Q: What surface of the target does the binder cover? The target is [ribosomal protein bS18]-alanine N-acetyltransferase from Pseudomonadota.

Target sequence: MRFIELEAKDLPHVQQIDKAANLTPWTLHNYQQSLEDPNHYLLGLVNDNDELIATCVYSLVMDEAEILQLVVDKNFQGNGYGYLLLKQVCNILSQTATQLFLEVRVGNTTAINLYHKLGFNIVGKRKNYYHVNGKYVDAILMAKTFLTFGDEE

Starting minibinder, 64 residues: DLIDFLRRIIRRLVKSGMSEDEQIETLRIQVFWEGRRFGMTDAERARLFEQLLAEFRERIRERQ

This is the structural model for those sequences.
């Protein structure tokens, strides 16, 4: 297993994985826009066969970060790869950010439990944030605060 | 400046409580991302990483 910086050549496959795994997948254009955005970061997890297992897109503006999309390939789900990838993102952001935010659909208990294990807490709710199968669904806003020690001003 | 920023990252990683392998992987990712933002080629980023990895390892030895 290793982490990679995602490139333009990877994006059609990333979108394919997203569409197959998520209720609210990003379009290819959404991924292309993130790749071009100087505040966005696109991290992938690949196995020893160079198969793309999971992807995360996040932003960092000053000291605040946000998870914009997190996807595990449906054929690799249930093996802790989402946790592994997001832990690495947290390791990276703990060096440069004070807070990390995300939104998650109400009812996605697997994802909410994963975020709790990583130290995220619920901090709000957004009504009718998602539009899924002709229905509006609320989002839960979660945040993780990074504790910084030994970095003197 | 890019080098000063990455050296600050090294100091924070040494104190982070992560395993050494996690610290090195985090450093590698940071060097490659920040190096690209400064217009560096893959080869330039690899050389920068090797330089900073040596500095990281020196700091680990000094903490003993």

A: It covers a helix bearing Gln88, Ile92 and Gln95, and neighboring strands bearing Phe3, Glu5, Tyr41 and Leu43. The binder's second helix makes most of the contacts. All structures and binding effects here come from computation, with nothing measured.

Q: What do Q30H and F32R, in that second helix, do?

A: The variant comes out far ahead in the prediction and becomes the incumbent, the best design so far. Gln30 only grazes the target, whereas His30 rests against its Ile92 and hydrogen-bonds to that residue's backbone. Phe32 hardly reaches the target's Glu5, while Arg32 forms a salt bridge with it. Both plausibly help, though their shares cannot be separated.

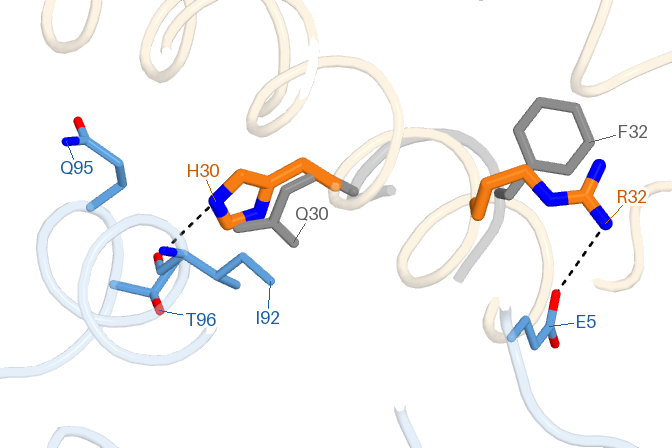
Q30H and F32R near Glu5 and Ile92, with old side chains gray, new ones orange and target residues blue. The close-ups each come from a single predicted structure, whose polar contacts are dashed; the discussion ignores those that don't recur across predictions.

Q: And E25I, T26D and R32N, in the same helix?

A: Predicted affinity is far lower, with no reliable bound arrangement. In the incumbent, Glu25 lies against the target's Phe3, Thr26 hydrogen-bonds to Gln88 and touches Ile92, and Arg32 pairs with Glu5. Asparagine cannot form that salt bridge, and aspartate may sit poorly beside nonpolar Ile92.

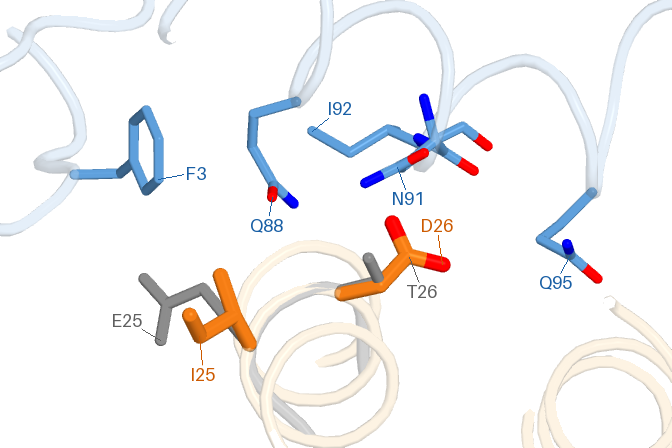
T26D and E25I, overlaid on the earlier pose near Phe3, Gln88 and Ile92.

Q: What about R12E and L13K in the first helix, with R59H in the third?

A: The calculation strongly disfavors them and settles on no placement. Arg12 normally bonds to the target's Gln95 backbone and pairs with Asp151, which glutamate would probably repel. Leu13 leans on Gln95, while Arg59 has no lasting contact.

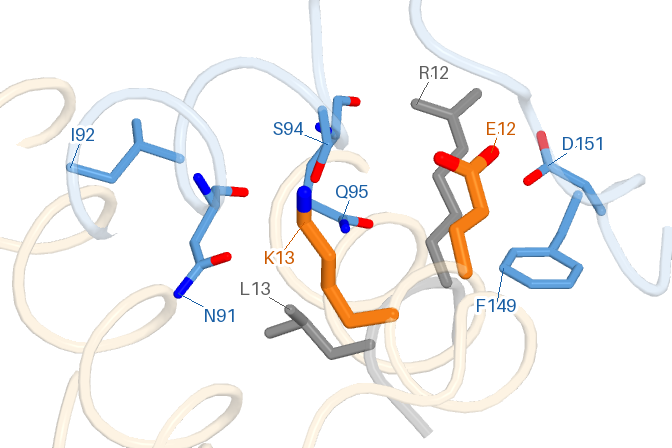
R12E and L13K, overlaid on the earlier pose near Gln95 and Asp151.

Q: How do R12A, R37E and R45H fare?

A: They score far below the incumbent, and docking becomes uncertain. Three interacting arginines go at once: Arg12, Arg37, which hydrogen-bonds to the target's Tyr41 and Pro38 backbone, and third-helix Arg45, which pairs with Glu5. Losing so much positive charge near acidic residues is a likely cause.

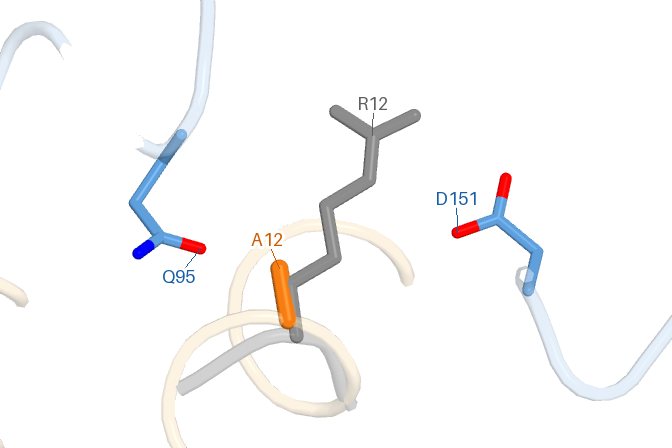
R12A, overlaid on the earlier pose near Gln95 and Asp151.

Q: And R8H, S16Y and R36Y?

A: These are expected to reduce affinity sharply, leaving no dependable complex. First-helix Arg8 and Ser16 merely brush the target, but Arg36 in the second helix forms a salt bridge with its Glu5. Tyrosine cannot replace that charge, and might crowd position 16.

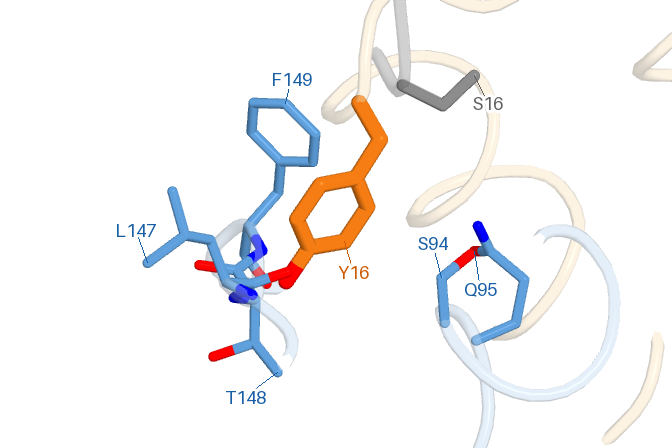
S16Y, overlaid on the earlier pose near Gln95 and Phe149.

Q: What happens with R12S, R45K and R59K?

A: The variant falls far behind in the prediction, with its position unresolved. The lysines keep their charge, but serine is probably too short for Arg12's bonds to the target's Gln95 and Asp151. Lys45 may also meet Glu5 less well than arginine does.

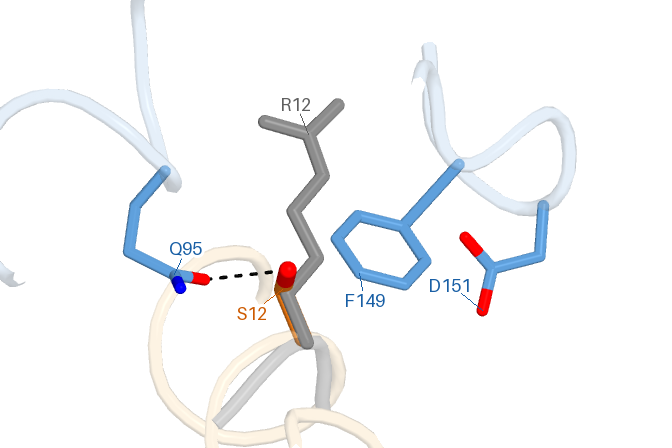
R12S near Gln95, Phe149 and Asp151.

Q: What does R36V do alone?

A: It scores far below the incumbent. Arg36 lies along the target's Glu5 and pairs with its charge, while short, nonpolar valine keeps no stable contact. The binder's Arg28 picks up a salt bridge to Glu5, evidently without compensating, and Arg12 loses its bridge to Asp151.

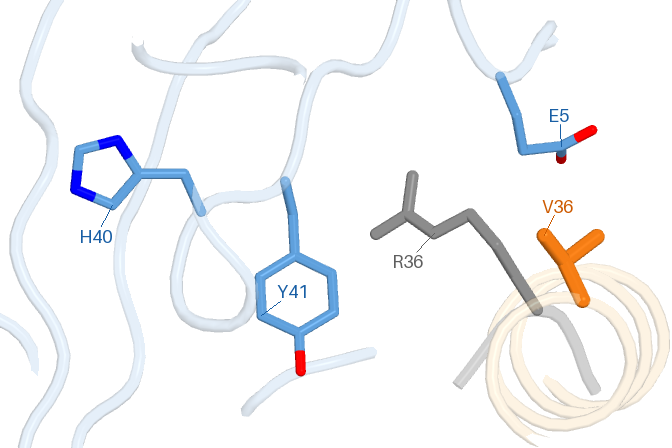
R36V near Glu5, His40 and Tyr41.

Q: And L13Q with R45Q?

A: Predicted affinity drops steeply, and no convincing pose emerges. Glutamine replaces both the nonpolar leucine against the target's Gln95 and a charged partner of Glu5. Either change could be responsible.

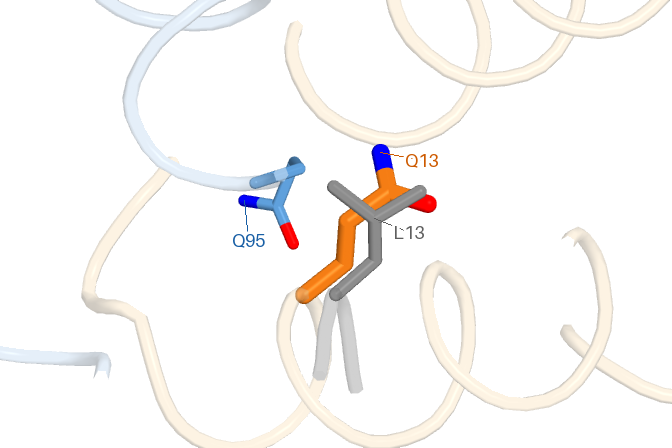
L13Q beside Gln95.

Q: What about E34N, in the second helix?

A: It is heavily disfavored by the calculation, which cannot place the binder reliably. Glu34 has no regular target contact, so the contacts offer no explanation. Asparagine may destabilize the binder's own helix.

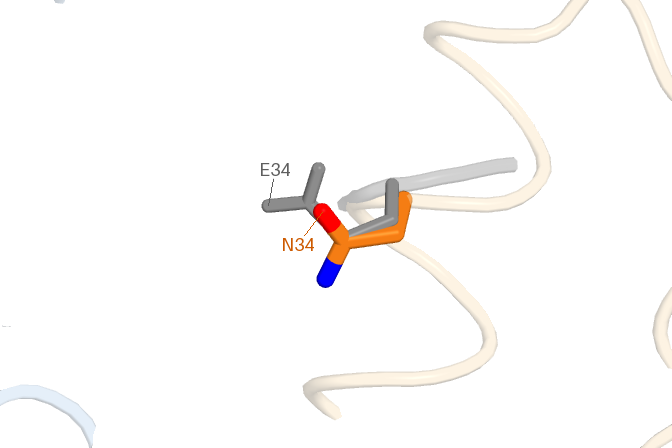
E34N, with no target residue close enough to draw.

Q: How about M18L, in a loop, with I29L and R37H?

A: This variant comes out ahead in the prediction, and all three mutations carry forward. Leu18 touches the target's Asn91 as methionine does. Leu29 retains isoleucine's contacts with Leu43, Gln88 and Ile92, but not Phe3. His37 gives up arginine's bond to the Pro38 backbone, keeps a hydrogen bond to Tyr41 and adds packing against it. A closer fit may explain the gain, but no single mutation can be credited.

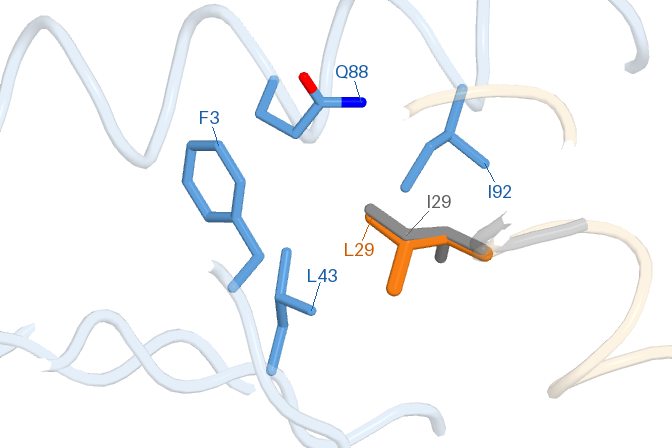
I29L among Phe3, Leu43, Gln88 and Ile92.

Q: And L13H, H37L and R45Y?

A: They score far below the new incumbent and yield no trustworthy pose. Leucine cannot make His37's hydrogen bond to the target's Tyr41, tyrosine lacks Arg45's charge for Glu5, and histidine replaces the leucine against Gln95. Their effects are entangled.

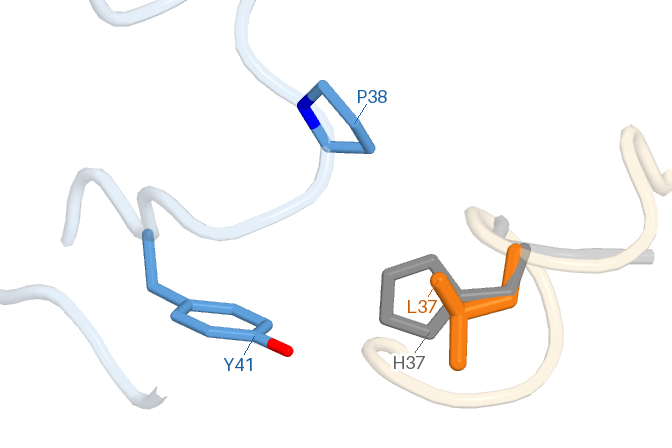
H37L, overlaid on the earlier pose near Pro38 and Tyr41.

Q: What does R36S do?

A: It is expected to reduce affinity greatly, and the binding mode becomes unclear. In this incumbent, Arg36 hydrogen-bonds to the backbone of the target's Pro38 and His40 and rests on Tyr41. Serine, like valine, probably lacks the reach and charge this position needs.

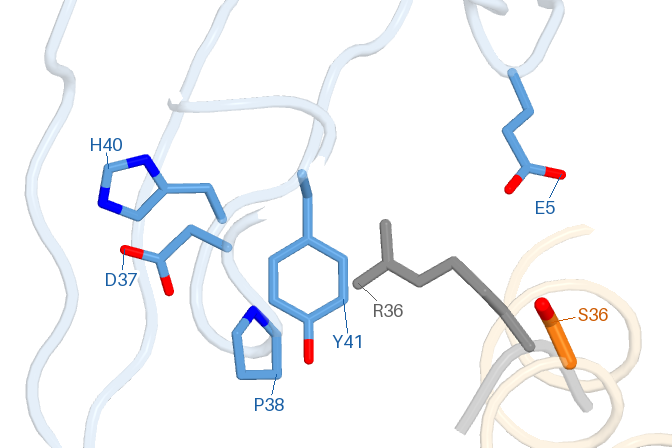
R36S near Glu5, Pro38, His40 and Tyr41.

Q: And E25K with R32H?

A: Predicted affinity is much lower, with no settled complex. Lysine reverses the charge of the residue lying on the target's Phe3. Histidine, shorter than arginine and mostly neutral, is unlikely to sustain the salt bridge to Glu5.

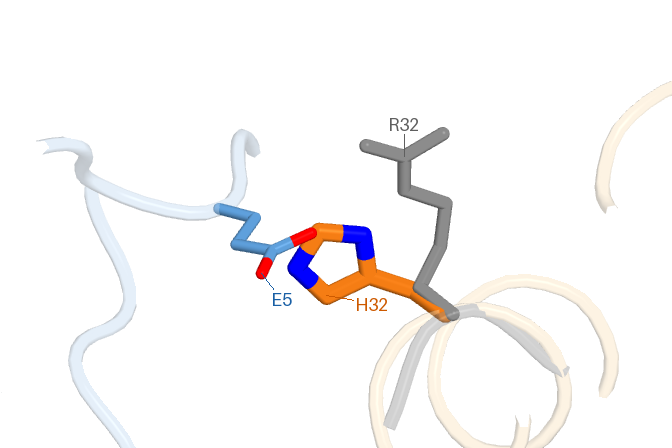
R32H, overlaid on the earlier pose beside Glu5.

Q: What about W33F, in the second helix?

A: The calculation favors it, so it joins the incumbent. Phenylalanine keeps tryptophan's packing against the target's Glu5, Tyr41, Leu42 and Leu43, but loses a hydrogen bond to Tyr58. His37's bond to Tyr41 also goes. Meanwhile the binder's Phe5, Leu29 and Arg32 gain packing against Thr96, Phe3 and Glu5, respectively, suggesting that the smaller ring lets the binder settle more snugly.

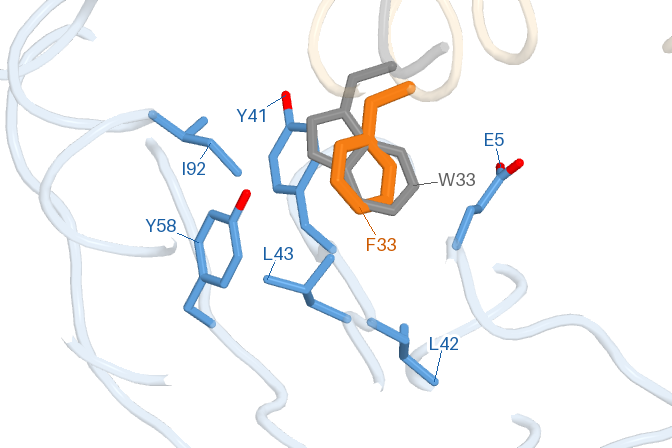
W33F among Glu5, Tyr41, Leu42, Leu43 and Tyr58.

Q: And T26Y with F33Q?

A: The pair lands far behind in the prediction, without a credible docked structure. Polar glutamine replaces the ring on the target's largely nonpolar patch at Tyr41 and Leu43. Tyrosine may also be too bulky for threonine's place by Gln88 and Ile92.

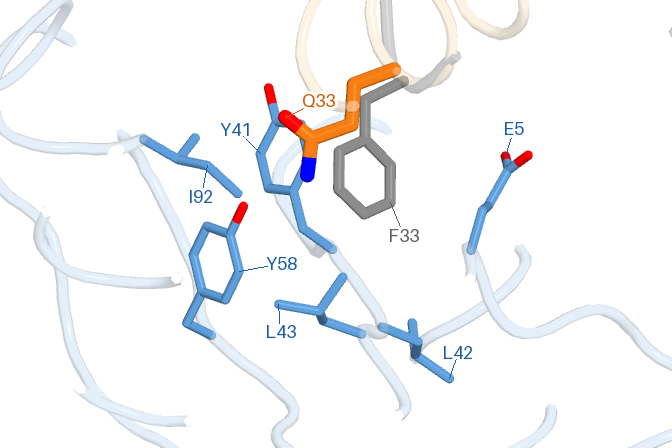
F33Q, overlaid on the earlier pose near Tyr41, Leu42 and Leu43.

Q: How do L13N and D42K, in the first and third helices, compare?

A: They score below the incumbent. Asp42 sits near the target's like-charged Glu7, and Lys42 turns that into a salt bridge. Position 13 trades packing on Gln95 for a backbone hydrogen bond, and Arg32 loses its packing on Glu5. The lost packing may outweigh the new bonds, though neither mutation is isolated.

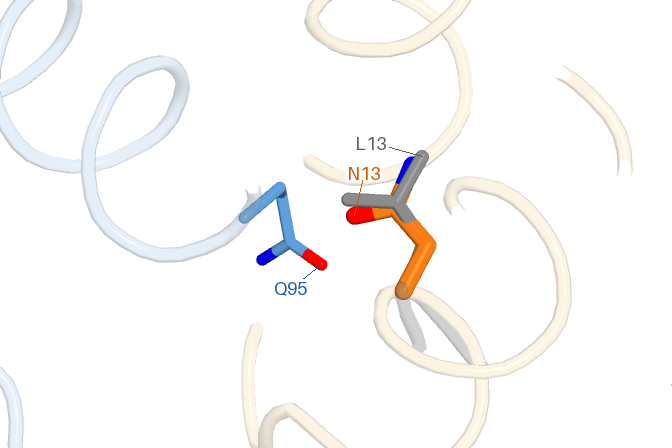
L13N beside Gln95.

Q: What does R12K do?

A: Predicted affinity is about the same, and the incumbent keeps arginine. Lysine preserves the hydrogen bond to the target's Gln95 backbone, packing against Gln95 instead of Phe149. Either long, positive side chain seems to serve.

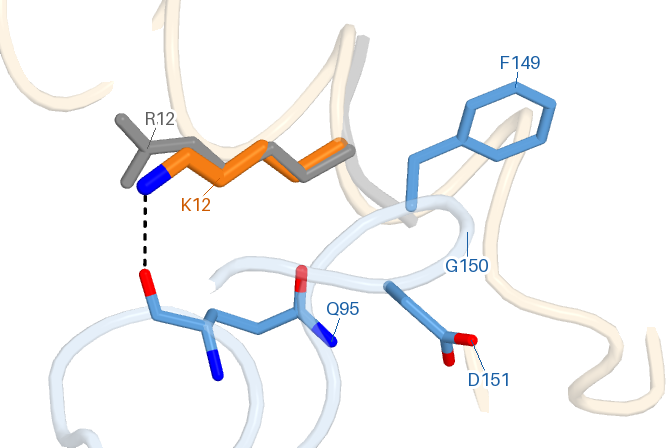
R12K near Gln95 and Phe149.

Q: And S16D with L29R?

A: They are strongly disfavored by the calculation, and no firm pose remains. Ser16 only skims the target's Gln95, but Leu29 nestles among Phe3, Leu43, Gln88 and Ile92. Pushing a charge into that mostly hydrophobic site is the likelier problem.

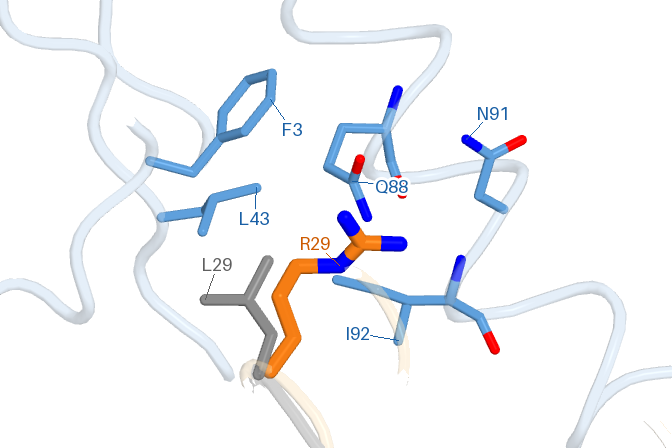
L29R, overlaid on the earlier pose near Phe3, Leu43 and Ile92.

Q: Which design is best overall?

A: The one carrying M18L, I29L, Q30H, F32R, W33F and R37H. It comes out far ahead of the start in the prediction, with a confidently modelled interface.

Final sequence: DLIDFLRRIIRRLVKSGLSEDEQIETLRLHVRFEGRHFGMTDAERARLFEQLLAEFRERIRERQ

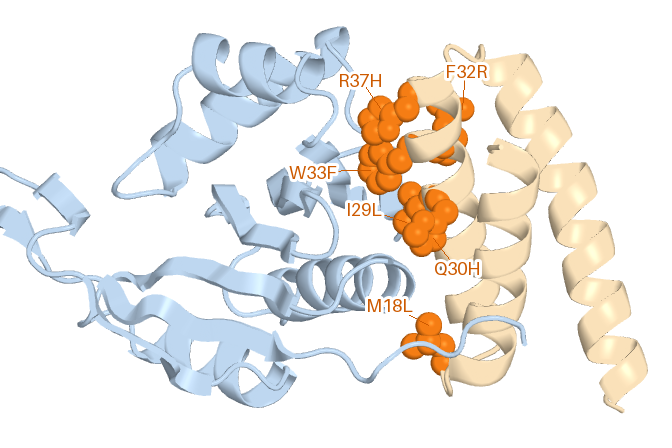
The final complex, with the target pale blue, the binder pale orange and side chains differing from the start as orange spheres.

Q: What does this target want from a binder?

A: The predictions favor a nonpolar center, with the binder's Leu29 and Phe33 covering the target's Phe3, Tyr41, Leu43 and Ile92. Around it, the binder's Thr26 and His30 hydrogen-bond to the target helix, and His37 lies against Tyr41. Arginines at binder positions 32, 36 and 45 meet the target's Glu5, with the clearest evidence for Arg36. At the target's Gln95, the favored partners are arginine or lysine at 12 and leucine at 13.

The predictions argue against shortening Arg36 or replacing Glu34 with asparagine, despite its lack of contacts. They also discourage polar or charged residues at 13, 29 and 33 and the loss of positive charge facing Glu5 at 32 and 45, although that evidence comes from combined mutations.